Client: How does a binder grip a surface that mixes aromatic rings with charged side chains, across helices, strands and loops? My target is an actinomycete transcription regulator with a PadR N-terminal domain.

Target sequence: MRRRPDTLLHIEVSILAAGVDLRREGATTFYGFSIAKEIREREGARRLTAHGTLYKALDRMERAGLLASCWEDPLVAARERRPRRRLYEVTSAGEQALAKAQAERPRSTPRPAEGLAGL

Starting nanobody: QWQLVESGGGLVQAGGSLRLSCTASGFTVSIDDMGWYRQTAGNEREWVAFIYYGGSTDYADSVKGRFTISRDNAKNTVYLQMNSLKPEDTAVYYCAAEDVFTDTLSWGQGTPVTVSS

Co-folded model of the target and the binder:
């Protein structure tokens, strides 16, 4: 086994964190548009500027076992007369990789202390 | 501003073939998820075929086995090969690309296809 999934790109950390939050909110799976929207909401007004970068990350992460995917129930897509969605979920390995990345590199860029009450 | 440009439509006899092309230009957004839709007079646009990131495809039941969608990423171009055409395939064919920023599809101007008996 020559895979080393322990080097996560920023976009991969963002996907894992957003996917875990969507699960806590009751969404058992996500798809490309829904994860992109969640990332924007979590990380401020930043835009995802490269749609292909998002889908390349999803593909790499599934191959690495950090995500699992399946096709949407075809009856749902057929009733809505649209193509099926590819549905993803964060795996146990993905959760472990996220926790490790957050423990090693917390986003601790100092922010101005704004909570000081006029002191 | 980004553009999708369709081409390849025209008049064809029933049983014939056409190849539609859709080229994306002016984009910062990838064309990895693109599809074809069609519209007949008085109706809403209906989905025809879709190609996903990684090359998987889906088709509406009415075109399965007759239509094939394909992609050339180097040219930012998606194709629709339409074989065994029927008069009911007569429509304006639109290319669409997924826009993750607006949760909407962006559309080309359309290319008309007429299949005569």
């Amino acid at each position: 086994m020559r895979r080393r999934p322990d080097t996560l790109l920023h976009i991969e950390v963002s996907i894992l964190a957003a996917g875990v939050d969507l699960r806590r909110e009751g969404a058992t799976t996500f798809y490309g548009f829904s994860i992109a929207k969640e990332i924007r909401e979590r990380e401020g007004a930043r835009r995802l500027t490269a749609h292909g970068t998002l889908y390349k990350a999803l593909d790499r992460m599934e191959r690495a076992g950090l995500l699992a995917s399946c096709w949407e129930d075809p009856l749902v897509a057929a009733r809505e007369r649209r193509p099926r969605r590819r549905l993803y979920e964060v795996t146990s390995a993905g959760e472990q990789a996220l926790a490790k990345a957050q423990a090693e590199r917390p986003r601790s860029t100092p922010r101005p202390a704004e909570g000081l009450a006029g002191l | 501003q980004w553009q999708l440009v369709e081409s390849g439509g025209g008049l064809v006899q029933a049983g014939g073939s056409l190849r539609l092309s859709c080229t994306a230009s002016g984009f910062t957004v990838s064309i990895d998820d693109m599809g074809w839709y069609r519209q007949t007079a008085g109706n809403e646009r209906e989905w025809v075929a879709f190609i996903y990131y990684g090359g998987s495809t889906d088709y509406a039941d009415s075109v399965k086995g007759r239509f094939t969608i394909s992609r050339d990423n180097a040219k930012n171009t998606v194709y629709l090969q339409m074989n065994s055409l029927k008069p009911e395939d007569t429509a304006v064919y639109y290319c669409a690309a997924e826009d993750v920023f607006t949760d909407t599809l962006s559309w080309g101007q359309g290319t008309p296809v007429t299949v005569s008996s």

Consultant: It has to cover nonpolar patches while leaving polar groups with partners or water. The structures and binding effects here are all computed, not measured. Numbering is sequential along each chain, with no antibody scheme, and each variant is compared with the baseline, the best design so far.

Client: Is T28N/V29S/Y53N bad news for binding?

Consultant: Yes, very bad news, as predicted. In the baseline, CDR2's Tyr53 lies against target Tyr55, Lys56 and Asp59, while CDR1's Thr28 and Val29 hardly engage. Losing the ring is a plausible cause, but the variant has no reliable placement to inspect.

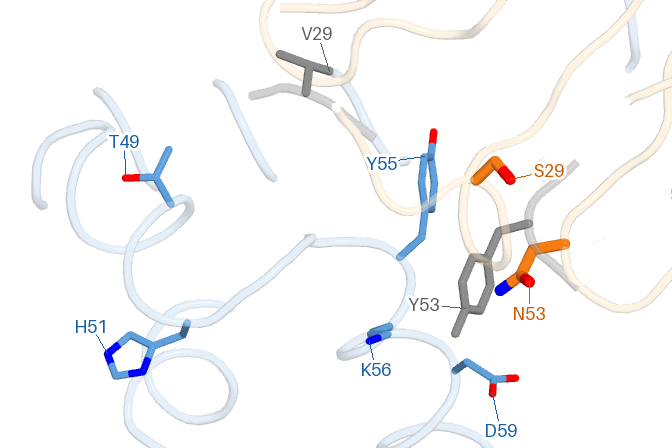
Y53N and V29S near target Tyr55, Lys56 and Asp59, with old side chains gray, new ones orange and target residues blue. The close-ups each come from a single predicted structure, whose polar contacts are dashed; the text follows the consensus of the predictions, so the two can differ.

Client: Would Y52E/Y53K hurt how the binder sticks?

Consultant: Yes, it's predicted to hurt badly, leaving no convincing binding mode. CDR2's Tyr52 normally rests on target Trp71 and Arg84 and hydrogen-bonds to the latter's backbone. Flexible charged chains probably cannot replace two broad rings.

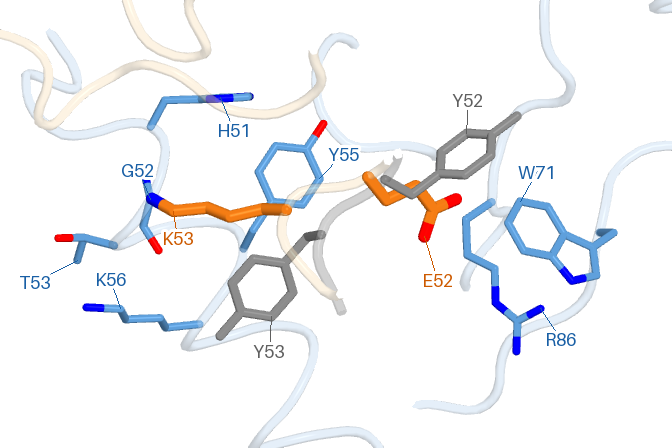
Y52E/Y53K laid onto the baseline pose, near target Tyr55, Lys56 and Trp71.

Client: How does Y52R/Y53R change binding?

Consultant: It sharply erodes predicted binding, again without a dependable pose. Arginine offers length and hydrogen-bond donors, but apparently not the tyrosines' fit against target Trp71 and Tyr55.

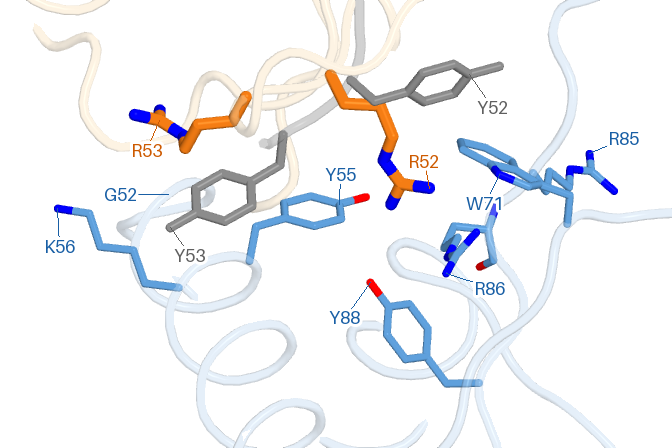
Y52R/Y53R laid onto the baseline pose, near target Tyr55, Trp71 and Arg86.

Client: D99H and the baseline should bind about equally. True or false?

Consultant: False; the variant is predicted to bind worse, and its placement is uncertain. Asp99 in CDR3 has no steady target partner, so contacts don't explain this.

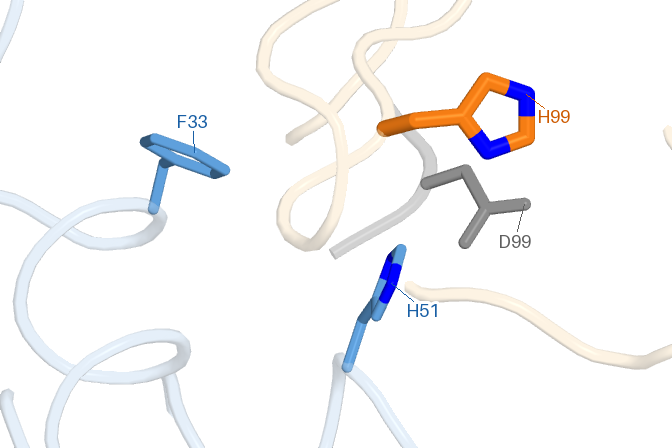
D99H near target Phe33 and His51.

Client: Should we expect V100I/F101L to improve the binder?

Consultant: No, expect no meaningful change, so the baseline stays. In CDR3, position 100 shifts from target Phe33 to His51, Leu54 and Tyr55. Leu101 takes over its backbone hydrogen bond to target Arg40 and keeps target Leu48, though not Thr49. These hydrophobic swaps seem to trade contacts evenly.

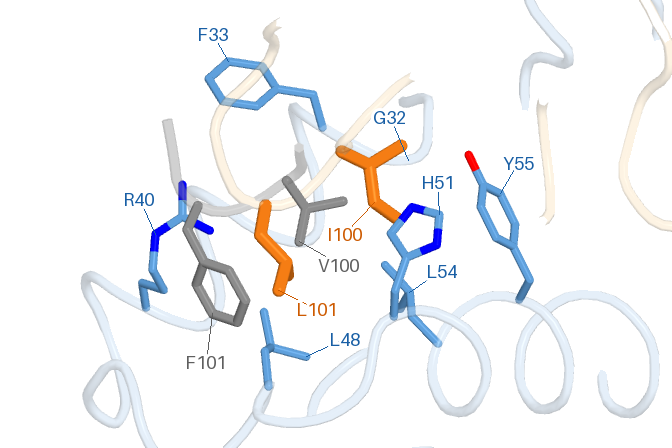
V100I/F101L near target Arg40, Leu48, His51 and Leu54.

Client: Does F50E/T104H gain or lose affinity?

Consultant: It loses much predicted affinity and finds no trustworthy pose. CDR2's Phe50 covers target Pro83, whereas CDR3's Thr104 has no stable contact. A carboxylate probably suits that nonpolar ring poorly, though neither edit is isolated.

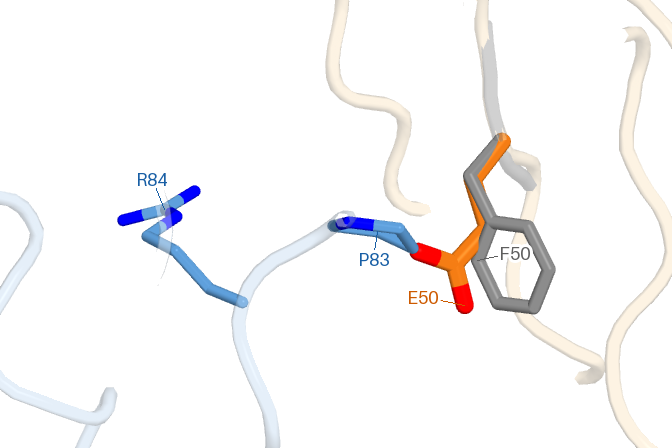
F50E laid onto the baseline pose, near target Pro83 and Arg84.

Client: Is D32Y bad news for binding?

Consultant: No, the prediction is good news, and this becomes the baseline. CDR1's Asp32 only grazes target Gly52 and Tyr55, while Tyr32 packs against target His51, which binder Ser30 releases. Binder Ile31 now meets target Gly52, and Val100 gains target Leu54 and a backbone hydrogen bond to His51. One larger, uncharged residue seems to help seat two loops.

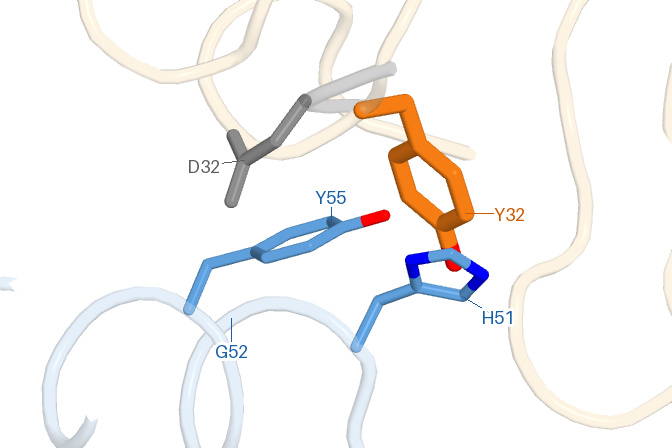
D32Y near target His51, Gly52 and Tyr55.

Client: Would Y52I/Y53S/V100A hurt?

Consultant: Yes, it's predicted to hurt severely, with no credible placement. All three side chains shrink, probably uncovering target Trp71, Tyr55 and the patch around Leu54. Their shares of the loss can't be separated.

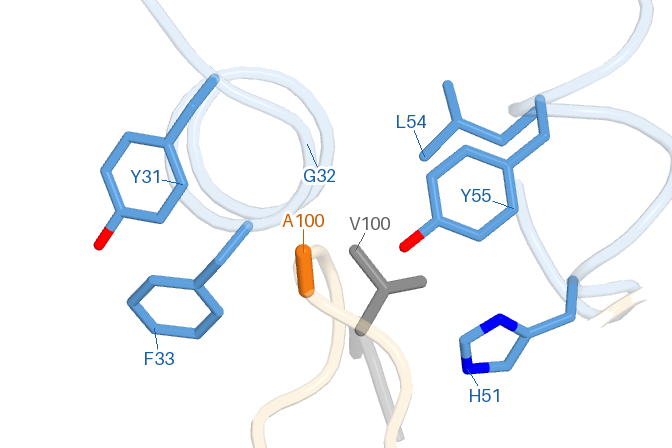
V100A laid onto the baseline pose, near target Phe33, His51, Leu54 and Tyr55.

Client: What does Y52E/S56K/D99Y do to binding?

Consultant: It greatly weakens modelled binding, and no clear pose emerges. CDR2's Tyr52 and Ser56 both lean on target Trp71, so two charges there may spoil the fit. Tyr99 adds bulk where aspartate only brushes target His51.

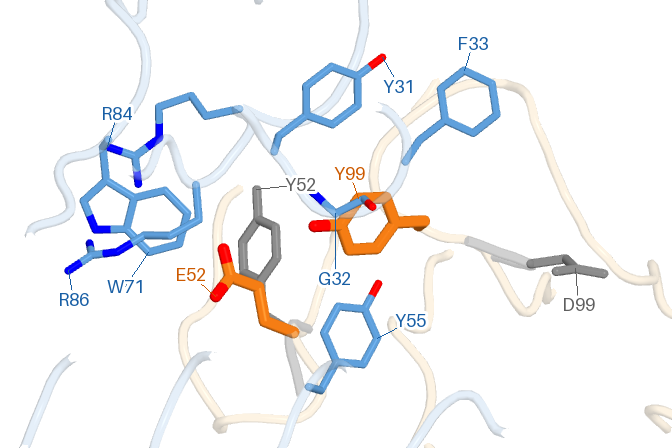
Y52E and D99Y laid onto the baseline pose, near target Phe33, Trp71 and Arg84.

Client: Y52F/D99Q should match the baseline. True or false?

Consultant: False; predicted binding is far worse. Phe52 still meets target Trp71 but, lacking the hydroxyl, loses the hydrogen bond to target Arg84's backbone. That suggests the bond matters. However, Gln99 may contribute despite only skimming target His51, since D99H alone is also unfavorable.

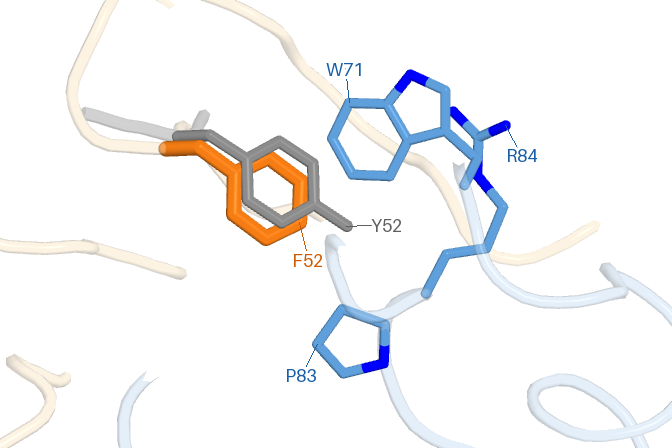
Y52F near target Trp71, Pro83 and Arg84.

Client: Should we expect improvement from Y32L/F50R/Y53H?

Consultant: Yes, improvement is expected, and all three edits carry forward. Leu32 keeps target His51, Arg50 keeps target Pro83, and His53 keeps target Tyr55 but not Lys56. Framework Trp2 gains target His51, while binder Asp33 loses a hydrogen bond to target Tyr55. These mixed changes don't clearly explain the gain.

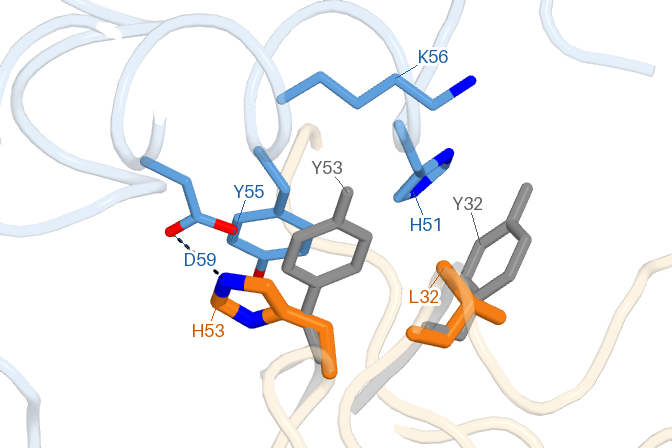
Y53H and Y32L near target His51, Tyr55, Lys56 and Asp59.

Client: Does I31D/R50F gain or lose affinity?

Consultant: It gains predicted affinity and becomes the baseline. Asp31 settles against target Gly52, which Ile31 by now scarcely reaches. The restored Phe50 covers target Pro83, and Tyr52 regains packing with target Arg84. A ring may suit proline better than arginine does, but either edit could be responsible.

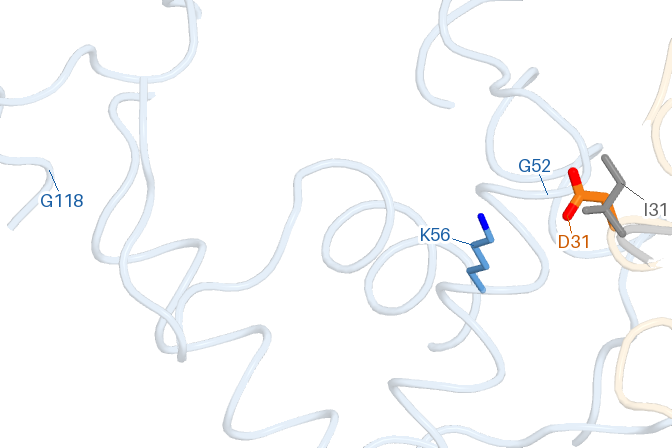
I31D near target Gly52 and Lys56.

Client: Is H53D/S56R bad news?

Consultant: Yes, a large loss is predicted. His53 hydrogen-bonds to target Asp59; Asp53 loses that bond and brings a like charge. Arg56 forms a salt bridge with target Glu62 but sits near the target's positive Arg86, and binder Asp58 loses its bond to target Arg84's backbone. New salt bridges elsewhere apparently cannot compensate.

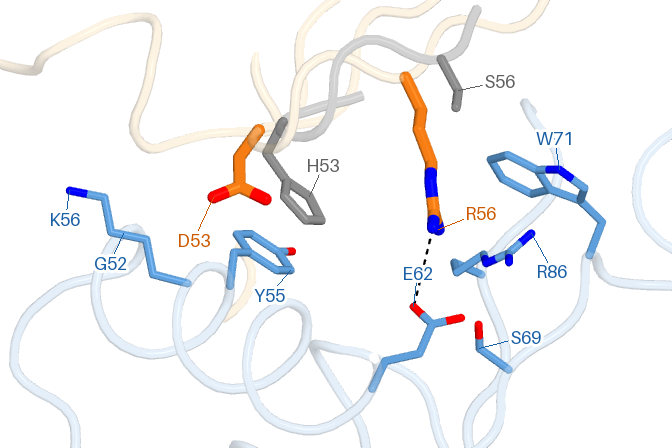
H53D/S56R near target Tyr55, Glu62, Trp71 and Arg86.

Client: Would F50L/H53Y hurt the binder's hold?

Consultant: Yes, it's predicted to hurt greatly. Leu50 still touches target Pro83, and Tyr53 spreads over target Tyr55, Lys56 and Asp59, though without histidine's hydrogen bond. CDR3 also loses target Leu54 and Thr49. Tyr53 serves in earlier baselines, so the smaller residue at 50 or the changed context may matter.

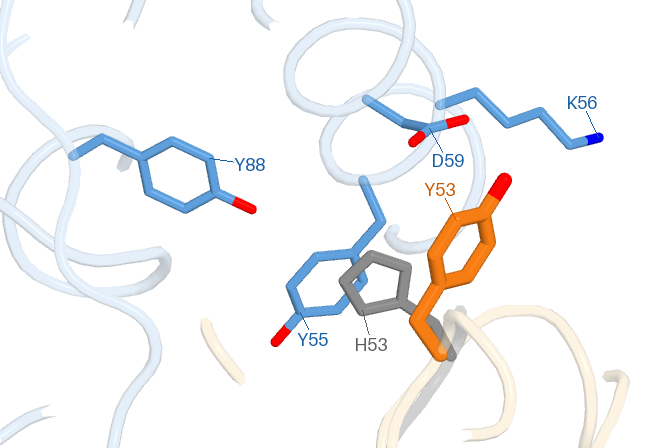
H53Y near target Tyr55, Lys56 and Asp59.

Client: How does D33F/V100M change binding?

Consultant: It erodes computed binding heavily. CDR1's Asp33 hydrogen-bonds to target Tyr55, whereas phenylalanine can only pack there. Met100 keeps most of valine's contacts, but binder Phe101 loses target Thr49. The missing bond and the added bulk are both plausible causes.

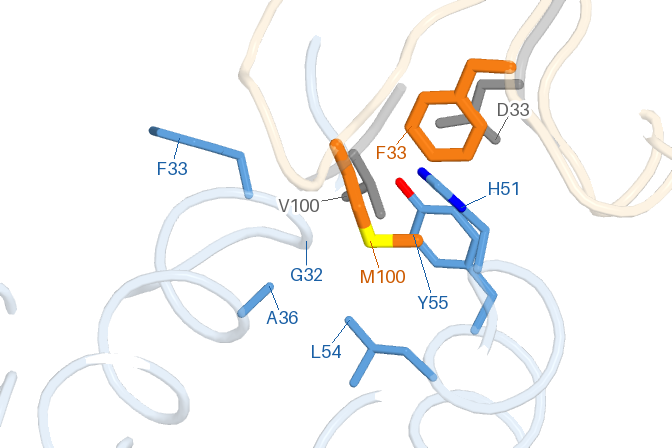
D33F/V100M near target His51, Leu54 and Tyr55.

Client: D103P should bind about as well as the baseline. True or false?

Consultant: False; it's predicted to bind far worse. Pro103 still contacts target Phe33, but Val100 loses its packing and backbone bond with target His51, and Phe101 loses target Ala36. Proline's constrained backbone probably reshapes CDR3.

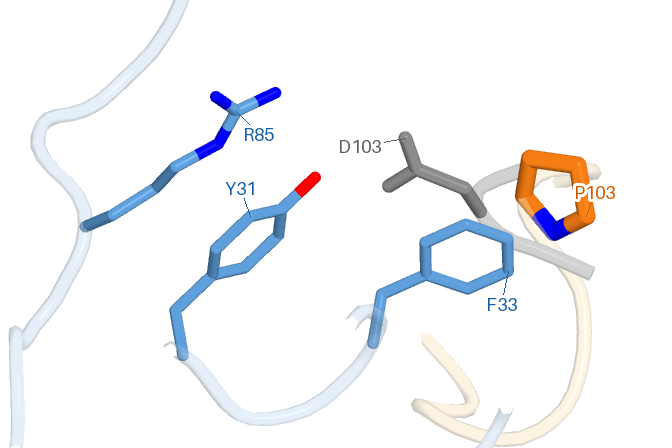
D103P near target Tyr31, Phe33 and Arg85.

Client: Should V100I alone improve the binder?

Consultant: No, expect no real change, and valine stays. Ile100 keeps target His51, Leu54 and Tyr55 but drops Gly32, while binder Asp103 gains a hydrogen bond to target Tyr31. The extra carbon seems merely tolerated.

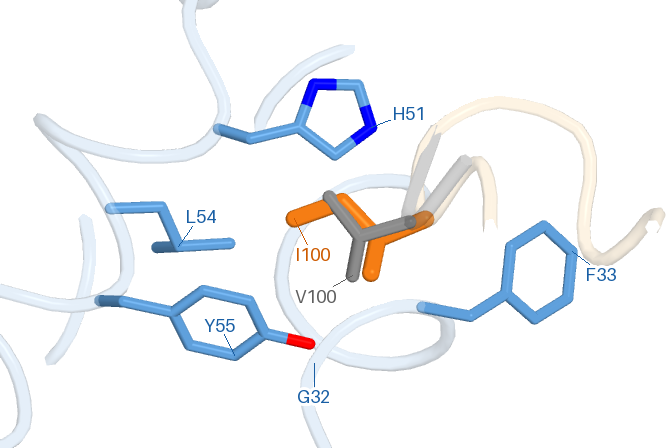
V100I near target Gly32, His51, Leu54 and Tyr55.

Client: Which design is best overall?

Consultant: The one carrying I31D/D32L/Y53H relative to the start, with far better predicted binding and a confidently modelled interface.

Its sequence: QWQLVESGGGLVQAGGSLRLSCTASGFTVSDLDMGWYRQTAGNEREWVAFIYHGGSTDYADSVKGRFTISRDNAKNTVYLQMNSLKPEDTAVYYCAAEDVFTDTLSWGQGTPVTVSS

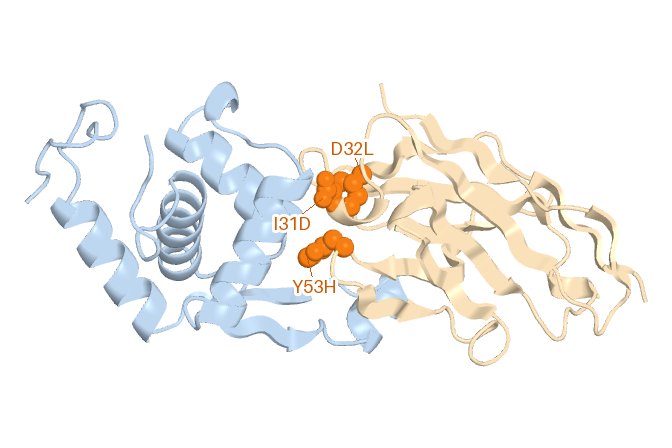
The final complex, with target pale blue, binder pale orange and side chains that differ from the start as orange spheres.

Client: What does this target want from a binder?

Consultant: In CDR2, the predictions favor rings, two with polar tips: Phe50 on target Pro83, Tyr52 spanning target Trp71 and Arg84's backbone, and His53 linking target Tyr55 and Asp59. Alongside them, framework Trp47 covers target Arg82 and Pro83, and binder Asp58 pairs with target Arg84.

Around target His51, they favor leucine or tyrosine at binder position 32, valine or isoleucine at 100, and a hydrophobe at 101. Binder Asp31 sits by target Gly52, while Asp33 and Asp99 hydrogen-bond to target Tyr55 and His51 respectively.

They disfavor proline at 103 and replacing Asp99. Judging from combined edits, they also disfavor glutamate at 50, positive charge at 56, and small or fully charged residues in place of the rings at 52 and 53.